Changing a minibinder against ribosome-binding factor A

The target is ribosome-binding factor A from the Parcubacteria group.

Target sequence: MINRILMINEVIKEELGKIINNDIEIPKGALLTITRVKTFANLSQTFVYVSIMGDNKEIINILKKNIYHIQQHLNKRLNMRPVPKIIFKQEKETEKAAKVEQLLEKIKEK

Starting binder: SREEERKRARVAQLQDRRAMLKEQKYDIEEAGDAGSPAAKARFQRVSNQLQATLSETIMLLEQLLQ

The two are predicted to dock like this:
């Protein structure tokens, strides 16, 4: 069961990368990449985490404006049914960094 | 314990890797060729490695607090 979800995540990440690269124009000087994909066990939703170099709000808005197109193309590329609903999330590297600092402080304090 | 010492050493290694990856990410921003295939590939690699590095660090620190 867990291996199936991991395989679904890999396929979705690969296919979304192709769809975004082919169909979505991002501003000059900006970079966008998918860092991880998390599909819920009931296959209802998939969180797609993106890392952005550039204007985060602008690029997230571009993805949201194109979500119907992206979802339709993903539905056509995947053999599974149902195809999970795609939800883009910003990868929050600063939140993980803050968590590291919090955990380090806890280890020092006992 | 020796296991705890290994985890602490790995955390220190991961923190060094994190610092190096942040510098590489900064270098991509300063290079000014963000549209090139090389810059896109490097940004993807650095971003994936940074996320993985932070996640492993969190996991090890949580184990040490157990």
């Amino acid at each position: 069961m867990i291996n199936r979800i991991l395989m679904i995540n890999e396929v979705i990440k690969e296919e979304l990368g192709k769809i975004i690269n082919n169909d979505i124009e991002i501003p000059k000087g900006a970079l966008l990449t998918i860092t991880r994909v998390k599909t819920f066990a009931n296959l209802s939703q998939t969180f797609v985490y993106v890392s952005i170099m550039g204007d985060n709000k602008e690029i997230i808005n571009i993805l949201k404006k194109n979500i119907y197109h992206i979802q339709q193309h993903l539905n056509k590329r995947l053999n599974m049914r149902p195809v999970p609903k795609i939800i883009f999330k910003q990868e929050k590297e600063t939140e993980k960094a803050a968590k590291v600092e919090q955990l380090l402080e806890k280890i020092k304090e006992k | 314990s020796r296991e705890e010492e290994r985890k602490r050493a790995r955390v220190a290694q991961l923190q060094d890797r994190r610092a190096m990856l942040k510098e590489q990410k900064y270098d991509i921003e300063e290079a000014g060729d963000a549209g090139s295939p090389a810059a896109k590939a490097r940004f993807q690699r650095v971003s994936n490695q940074l996320q993985a590095t932070l996640s492993e660090t969190i996991m090890l620190l949580e184990q040490l607090l157990q």

All structures, and all effects judged from their interfaces, are computed predictions rather than measurements.

The first mutant, T53V, changes a threonine in the binder's second helix that has no stable contact with the target. The change is predicted to be neutral. Valine finds no partner either, which probably explains the result. The starting design remains the incumbent, the best design so far.

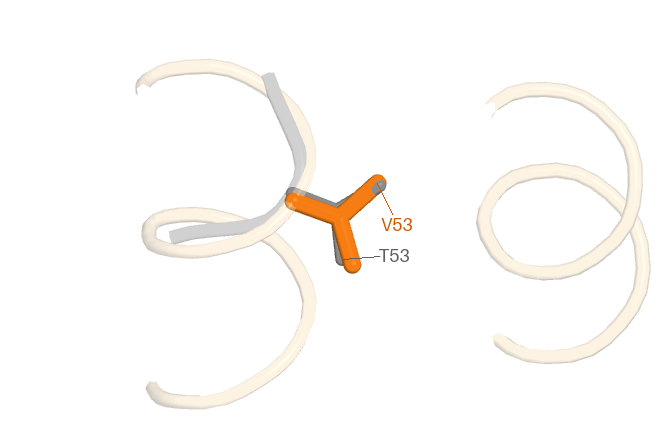
T53V, with the old side chain gray and the new one orange; target residues, blue in close-ups, are too distant to appear here. Each close-up shows one of several predicted models, with close polar atoms joined by dashes; the discussion ignores those that don't recur across predictions.

In E29A+L50W+L64E, the binder's Glu29, on the first helix, initially rests against target Met53. On the second helix, Leu50 grazes target Glu93 and Leu64 meets target Ile107. The modelled interaction gets much weaker, and no reliable binding arrangement emerges. Placing a charge beside nonpolar Ile107 may be costly, but the three changes cannot be separated.

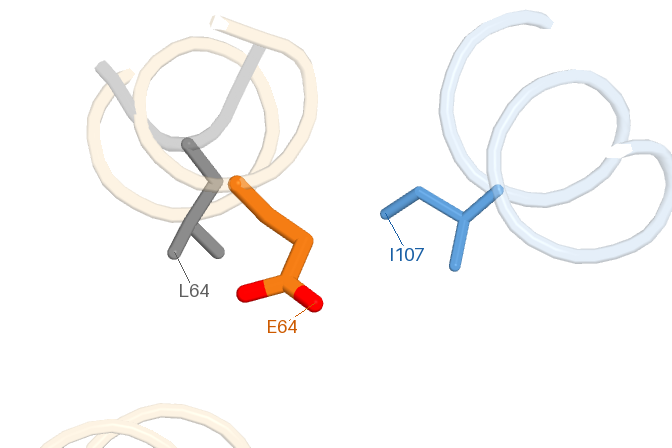
L64E beside target Ile107.

L50V+L54K+T57S alters the second helix, where Leu50 brushes target Glu93, Leu54 lies against target Lys96 and Thr57 touches target Val100. It is predicted to be strongly deleterious, and the binder cannot be placed with confidence. Possibly the new lysine repels Lys96, while the two smaller side chains offer less surface for packing.

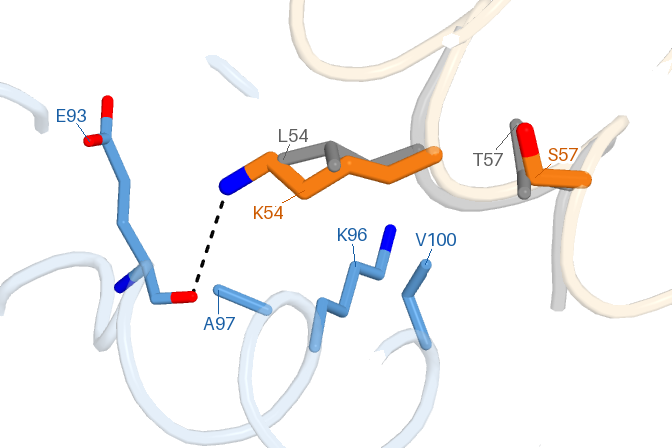
L54K+T57S with target Glu93, Lys96, Ala97 and Val100.

Next comes K40I+F43Y+L61M, on the same helix. Lys40 hydrogen-bonds to target Asn21, Phe43 covers a target patch including Leu31, Ile52 and Met53, and Leu61 nestles among target Val100, Leu103, Leu104 and Ile107. The combination is predicted to impair binding. Met61 keeps the leucine's partners, but Ile40 and Tyr43 now meet target Phe40 and Phe47 respectively, and binder Ile28 and Ala34 lose their contacts. This rearrangement may account for the loss, though no single change can be blamed.

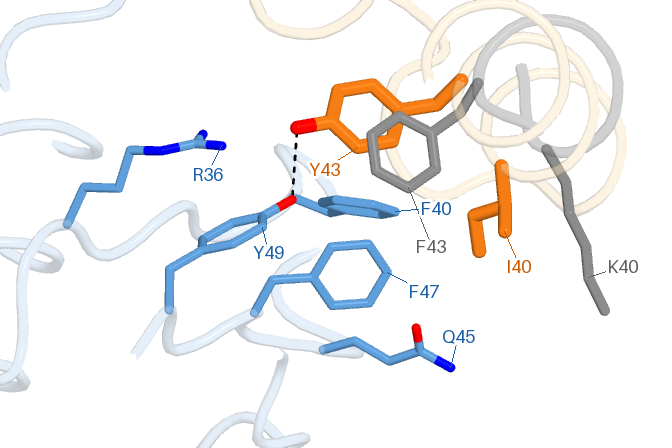
F43Y+K40I near target Phe40 and Phe47, with the old binder laid onto the new pose.

E29Y replaces the first-helix glutamate that touches target Met53. Predicted binding is essentially unchanged. The tyrosine reaches target Met53 and Gly54, and binder Lys25 gains contacts with target Ser51 and Met53. However, binder Ile28 leaves Met53 and binder Lys40 loses its hydrogen bond, so gains and losses may cancel.

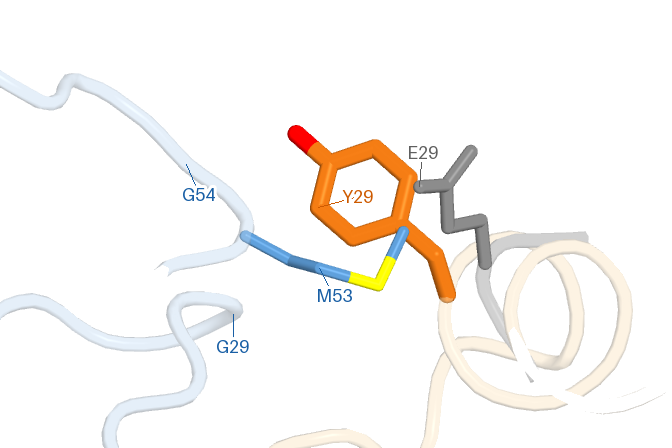
E29Y with target Gly29, Met53 and Gly54.

E29Q removes the charge from that same neighbour of target Met53. The modelled interaction holds steady. Glutamine keeps the contact, suggesting that it does not depend on charge.

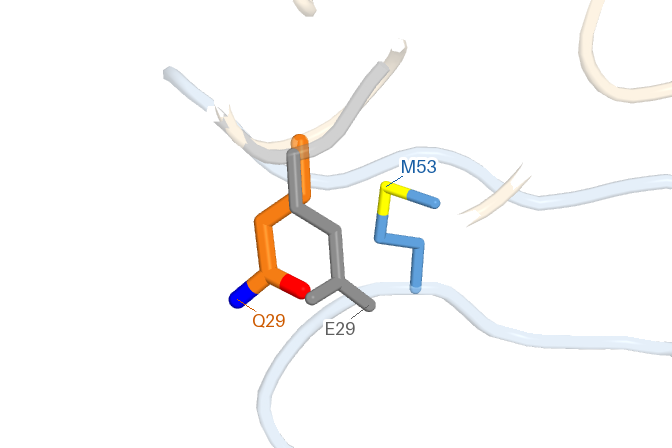
E29Q beside target Met53.

L61V shortens the binder leucine that sits among Val100, Leu103, Leu104 and Ile107 on a target helix. This is predicted to be deleterious. Valine retains Leu103 and Ile107 but loses Val100 and Leu104. Both side chains are hydrophobic, so reach and shape probably matter here; valine also favors helices less than leucine does.

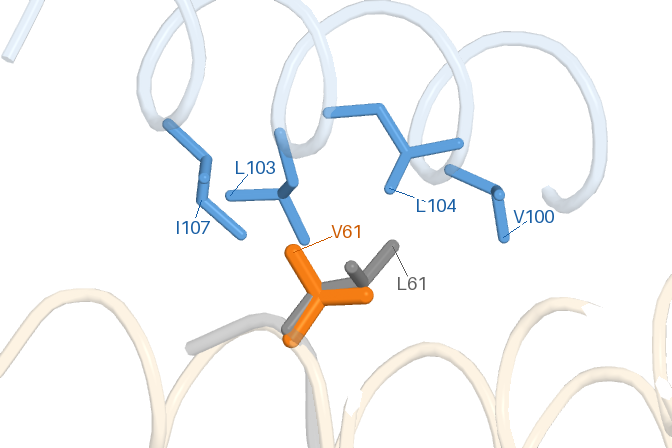
L61V with target Val100, Leu103, Leu104 and Ile107.

A34G+L61P+E62D changes that leucine together with the binder's loop residue Ala34, which touches target Gly29 and Leu31, and second-helix Glu62, which leans on target Leu103. The mutant is predicted to impair binding severely, and yields no trustworthy pose. Proline lacks the backbone hydrogen-bond donor a helix needs, making it a plausible but unproven cause.

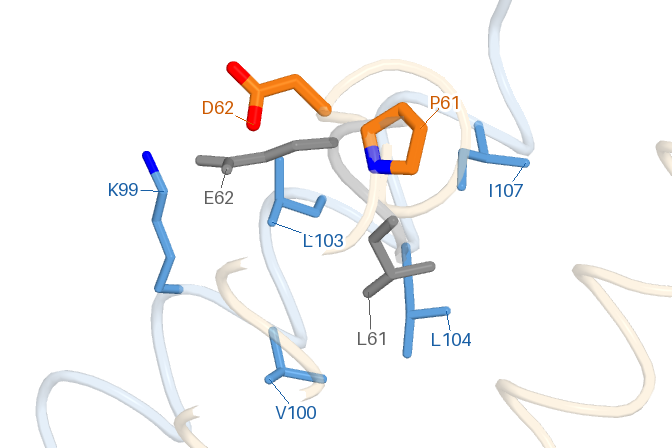
L61P+E62D laid onto the incumbent's pose, near target Val100, Leu103, Leu104 and Ile107.

In R8M+K40V+L50R, first-helix Arg8 starts in glancing contact with target Ile107, Lys40 bonds to target Asn21, and Leu50 skims target Glu93. The predicted effect is neutral. Met8 has no consistent partner, Val40 touches target Leu31, and Arg50 forms a salt bridge with Glu93 while binder Lys25 loses its own. Exchanging one bridge for another probably gains little.

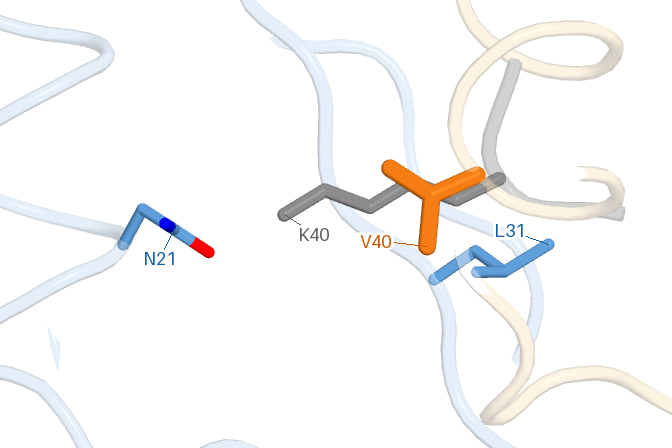
K40V with target Asn21 and Leu31.

L61H+E62S+L64T changes the end of the binder's second helix, where Leu61 fills the target's hydrophobic patch around Leu104, Glu62 meets target Leu103 and Leu64 meets target Ile107. The modelled interaction becomes far weaker. There is no dependable pose to inspect, but more polar side chains presumably suit this oily surface poorly.

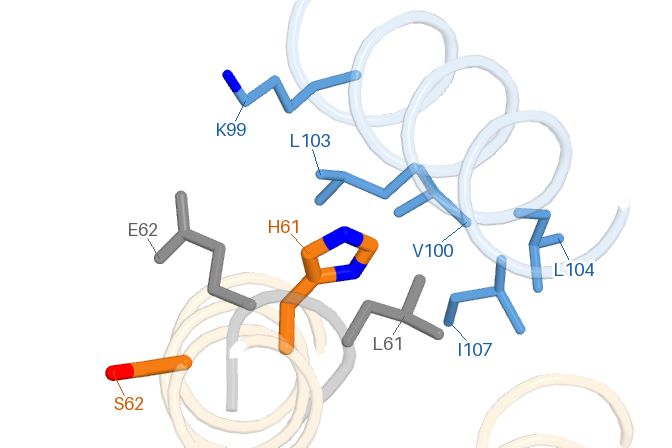
L61H+E62S laid onto the incumbent's pose, near target Val100, Leu103, Leu104 and Ile107.

R8M alone replaces the arginine that grazes target Ile107. It is predicted to leave binding about the same. Methionine makes equally faint contact, as befits a position at the rim of the interface.

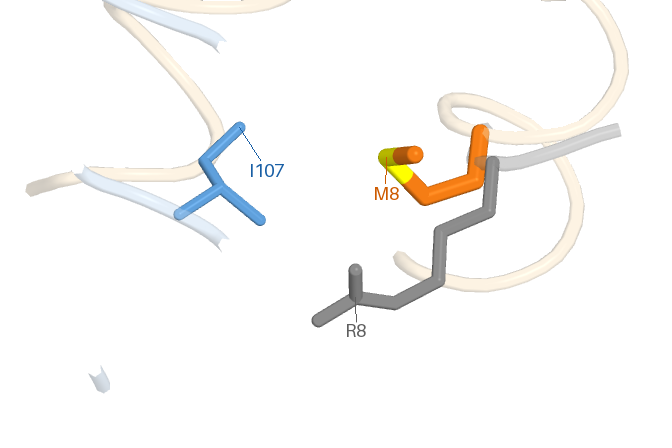
R8M beside target Ile107.

E29D shortens the glutamate lying against target Met53 while keeping its charge. The prediction is neutral. Aspartate still touches Met53, as tyrosine and glutamine do, so this contact seems undemanding.

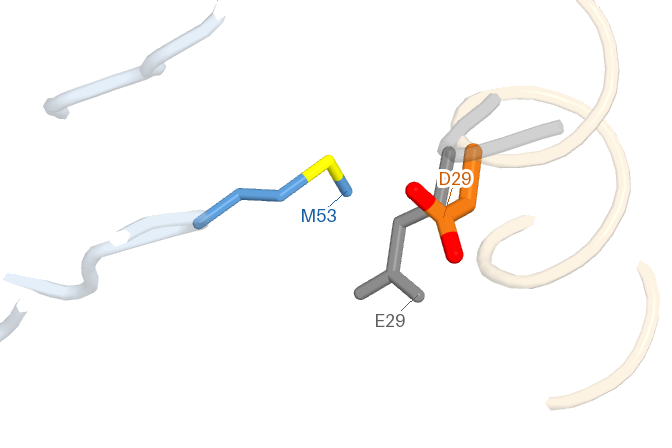
E29D beside target Met53.

E62D similarly shortens the glutamate resting on target Leu103. The modelled interaction is about as strong as before. Aspartate only just reaches Leu103, suggesting that this contact contributes little. Suspicion for the earlier A34G+L61P+E62D result therefore falls on its other changes.

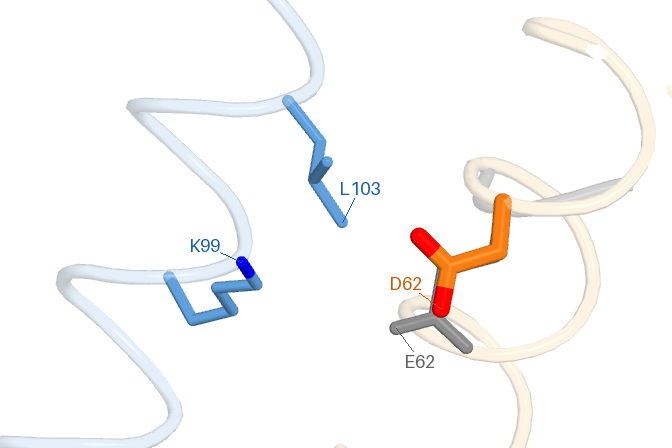
E62D with target Lys99 and Leu103.

G32P changes a glycine in the loop between the binder's helices, with no lasting target contact. It is predicted to be strongly beneficial, and this mutant replaces the starting design as the incumbent. Proline has no stable partner either, but the pose shifts. Binder Tyr26 now lies against target Arg36 and Tyr49 and hydrogen-bonds to target Glu91. Meanwhile binder Ile28 and Glu29 leave target Met53, and binder Ala34 leaves target Gly29. Glycine is flexible and proline restricts the backbone, so a stiffer or reshaped loop may present the first helix more favorably.

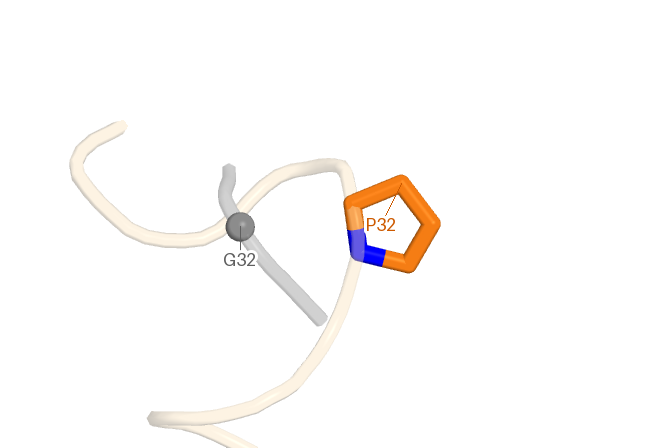
G32P, with the old binder laid onto the new pose and no target residue near enough to draw.

R6A+K25Q+F43A is built on the G32P incumbent. In this pose, first-helix Lys25 forms a salt bridge with target Glu93, while neither Arg6 on that helix nor Phe43 on the second holds a steady contact. The mutant is predicted to improve binding and becomes the incumbent. Gln25 hydrogen-bonds to Glu93 and rests against target Lys92, and neither alanine engages the target. Binder Glu29 gains a salt bridge to Lys92, binder Ser47 a hydrogen bond to Glu93, and binder Leu64 a backbone hydrogen bond to target Lys110. Removing a positive charge near Lys92 may help this network form, although none of the three changes is tested alone.

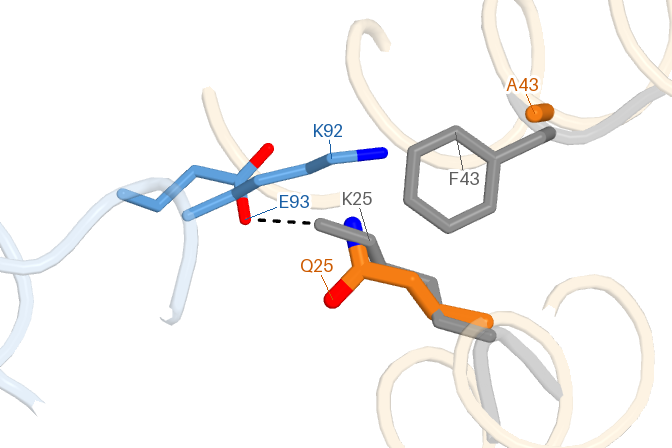
K25Q+F43A with target Lys92 and Glu93.

T57A trims the second-helix threonine that touches target Val100. The change is predicted to be neutral and is not kept. Alanine hardly reaches Val100, so close packing from this position appears dispensable.

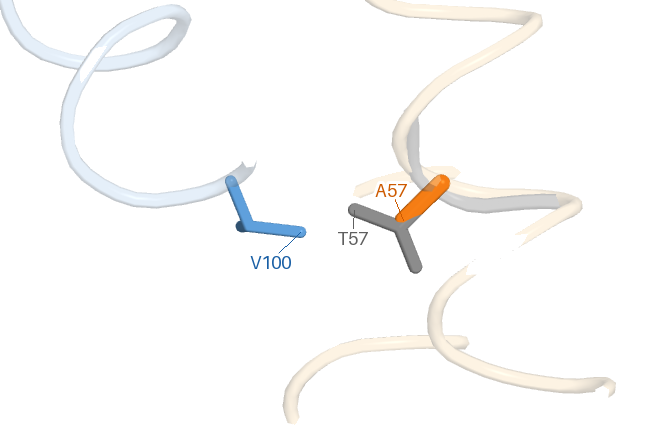
T57A beside target Val100.

In E23N+L61F+L65Y, first-helix Glu23 initially brushes target Arg36, Leu61 occupies its hydrophobic patch, and second-helix Leu65 lies against target Leu103, Lys106 and Ile107. The modelled interaction gets much weaker. Asn23 has no stable partner, Phe61 loses target Val100, and Tyr65 keeps only Ile107. Binder Leu54 picks up Val100, but binder Glu62 and Leu64 lose their contacts. The bulky rings may prevent the two helices from fitting closely, though the individual effects are unresolved.

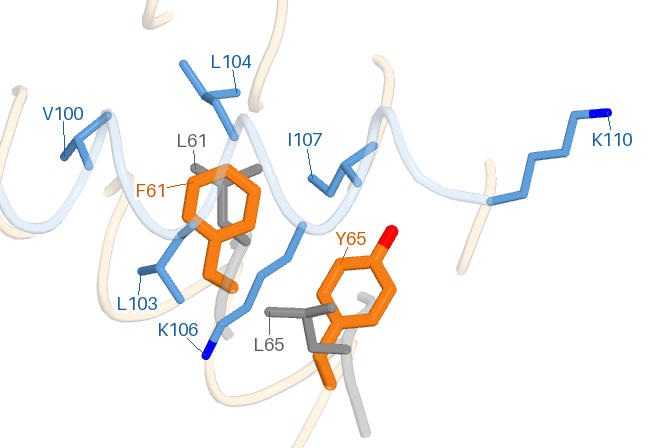
L61F+L65Y with target Val100, Leu103, Leu104, Lys106, Ile107 and Lys110.

The best design overall carries R6A+K25Q+G32P+F43A. Its interface is modelled with confidence, and it is predicted to bind far better than the start.

Final binder: SREEEAKRARVAQLQDRRAMLKEQQYDIEEAPDAGSPAAKARAQRVSNQLQATLSETIMLLEQLLQ

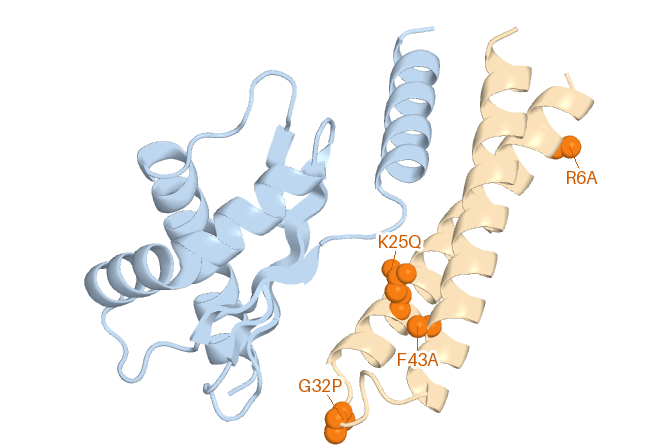
The final complex, with the target pale blue, the binder pale orange and the side chains changed from the start as orange spheres.

The predictions favor a binder that lays aliphatic side chains along the target helix bearing Val100, Leu103, Leu104 and Ile107. Binder Ile58, Leu61, Leu64 and Leu65 supply this surface, with Leu54 alongside at target Lys96. The evidence is clearest for leucine at position 61: every mutant replacing it is predicted to bind more weakly, although only L61V isolates the position.

The predictions also favor proline at binder position 32, and a pose in which polar side chains meet the target's strands and loops. Binder Tyr26 offers a ring to target Arg36 and Tyr49 and a hydrogen bond to target Glu91, while binder Gln25 and Ser47 hydrogen-bond to target Glu93. Binder Arg18, Lys22, Glu29 and Glu30 pair with opposite charges on target Glu101, Glu91, Lys92 and Arg36 respectively, though these bridges are not tested individually.

Binder positions 57 and 62 each tolerate a smaller side chain. What the predictions disfavor is shortening Leu61 to valine and, on the less direct evidence of combined changes, putting charged, polar, aromatic or proline residues in place of the leucines that face the target helix.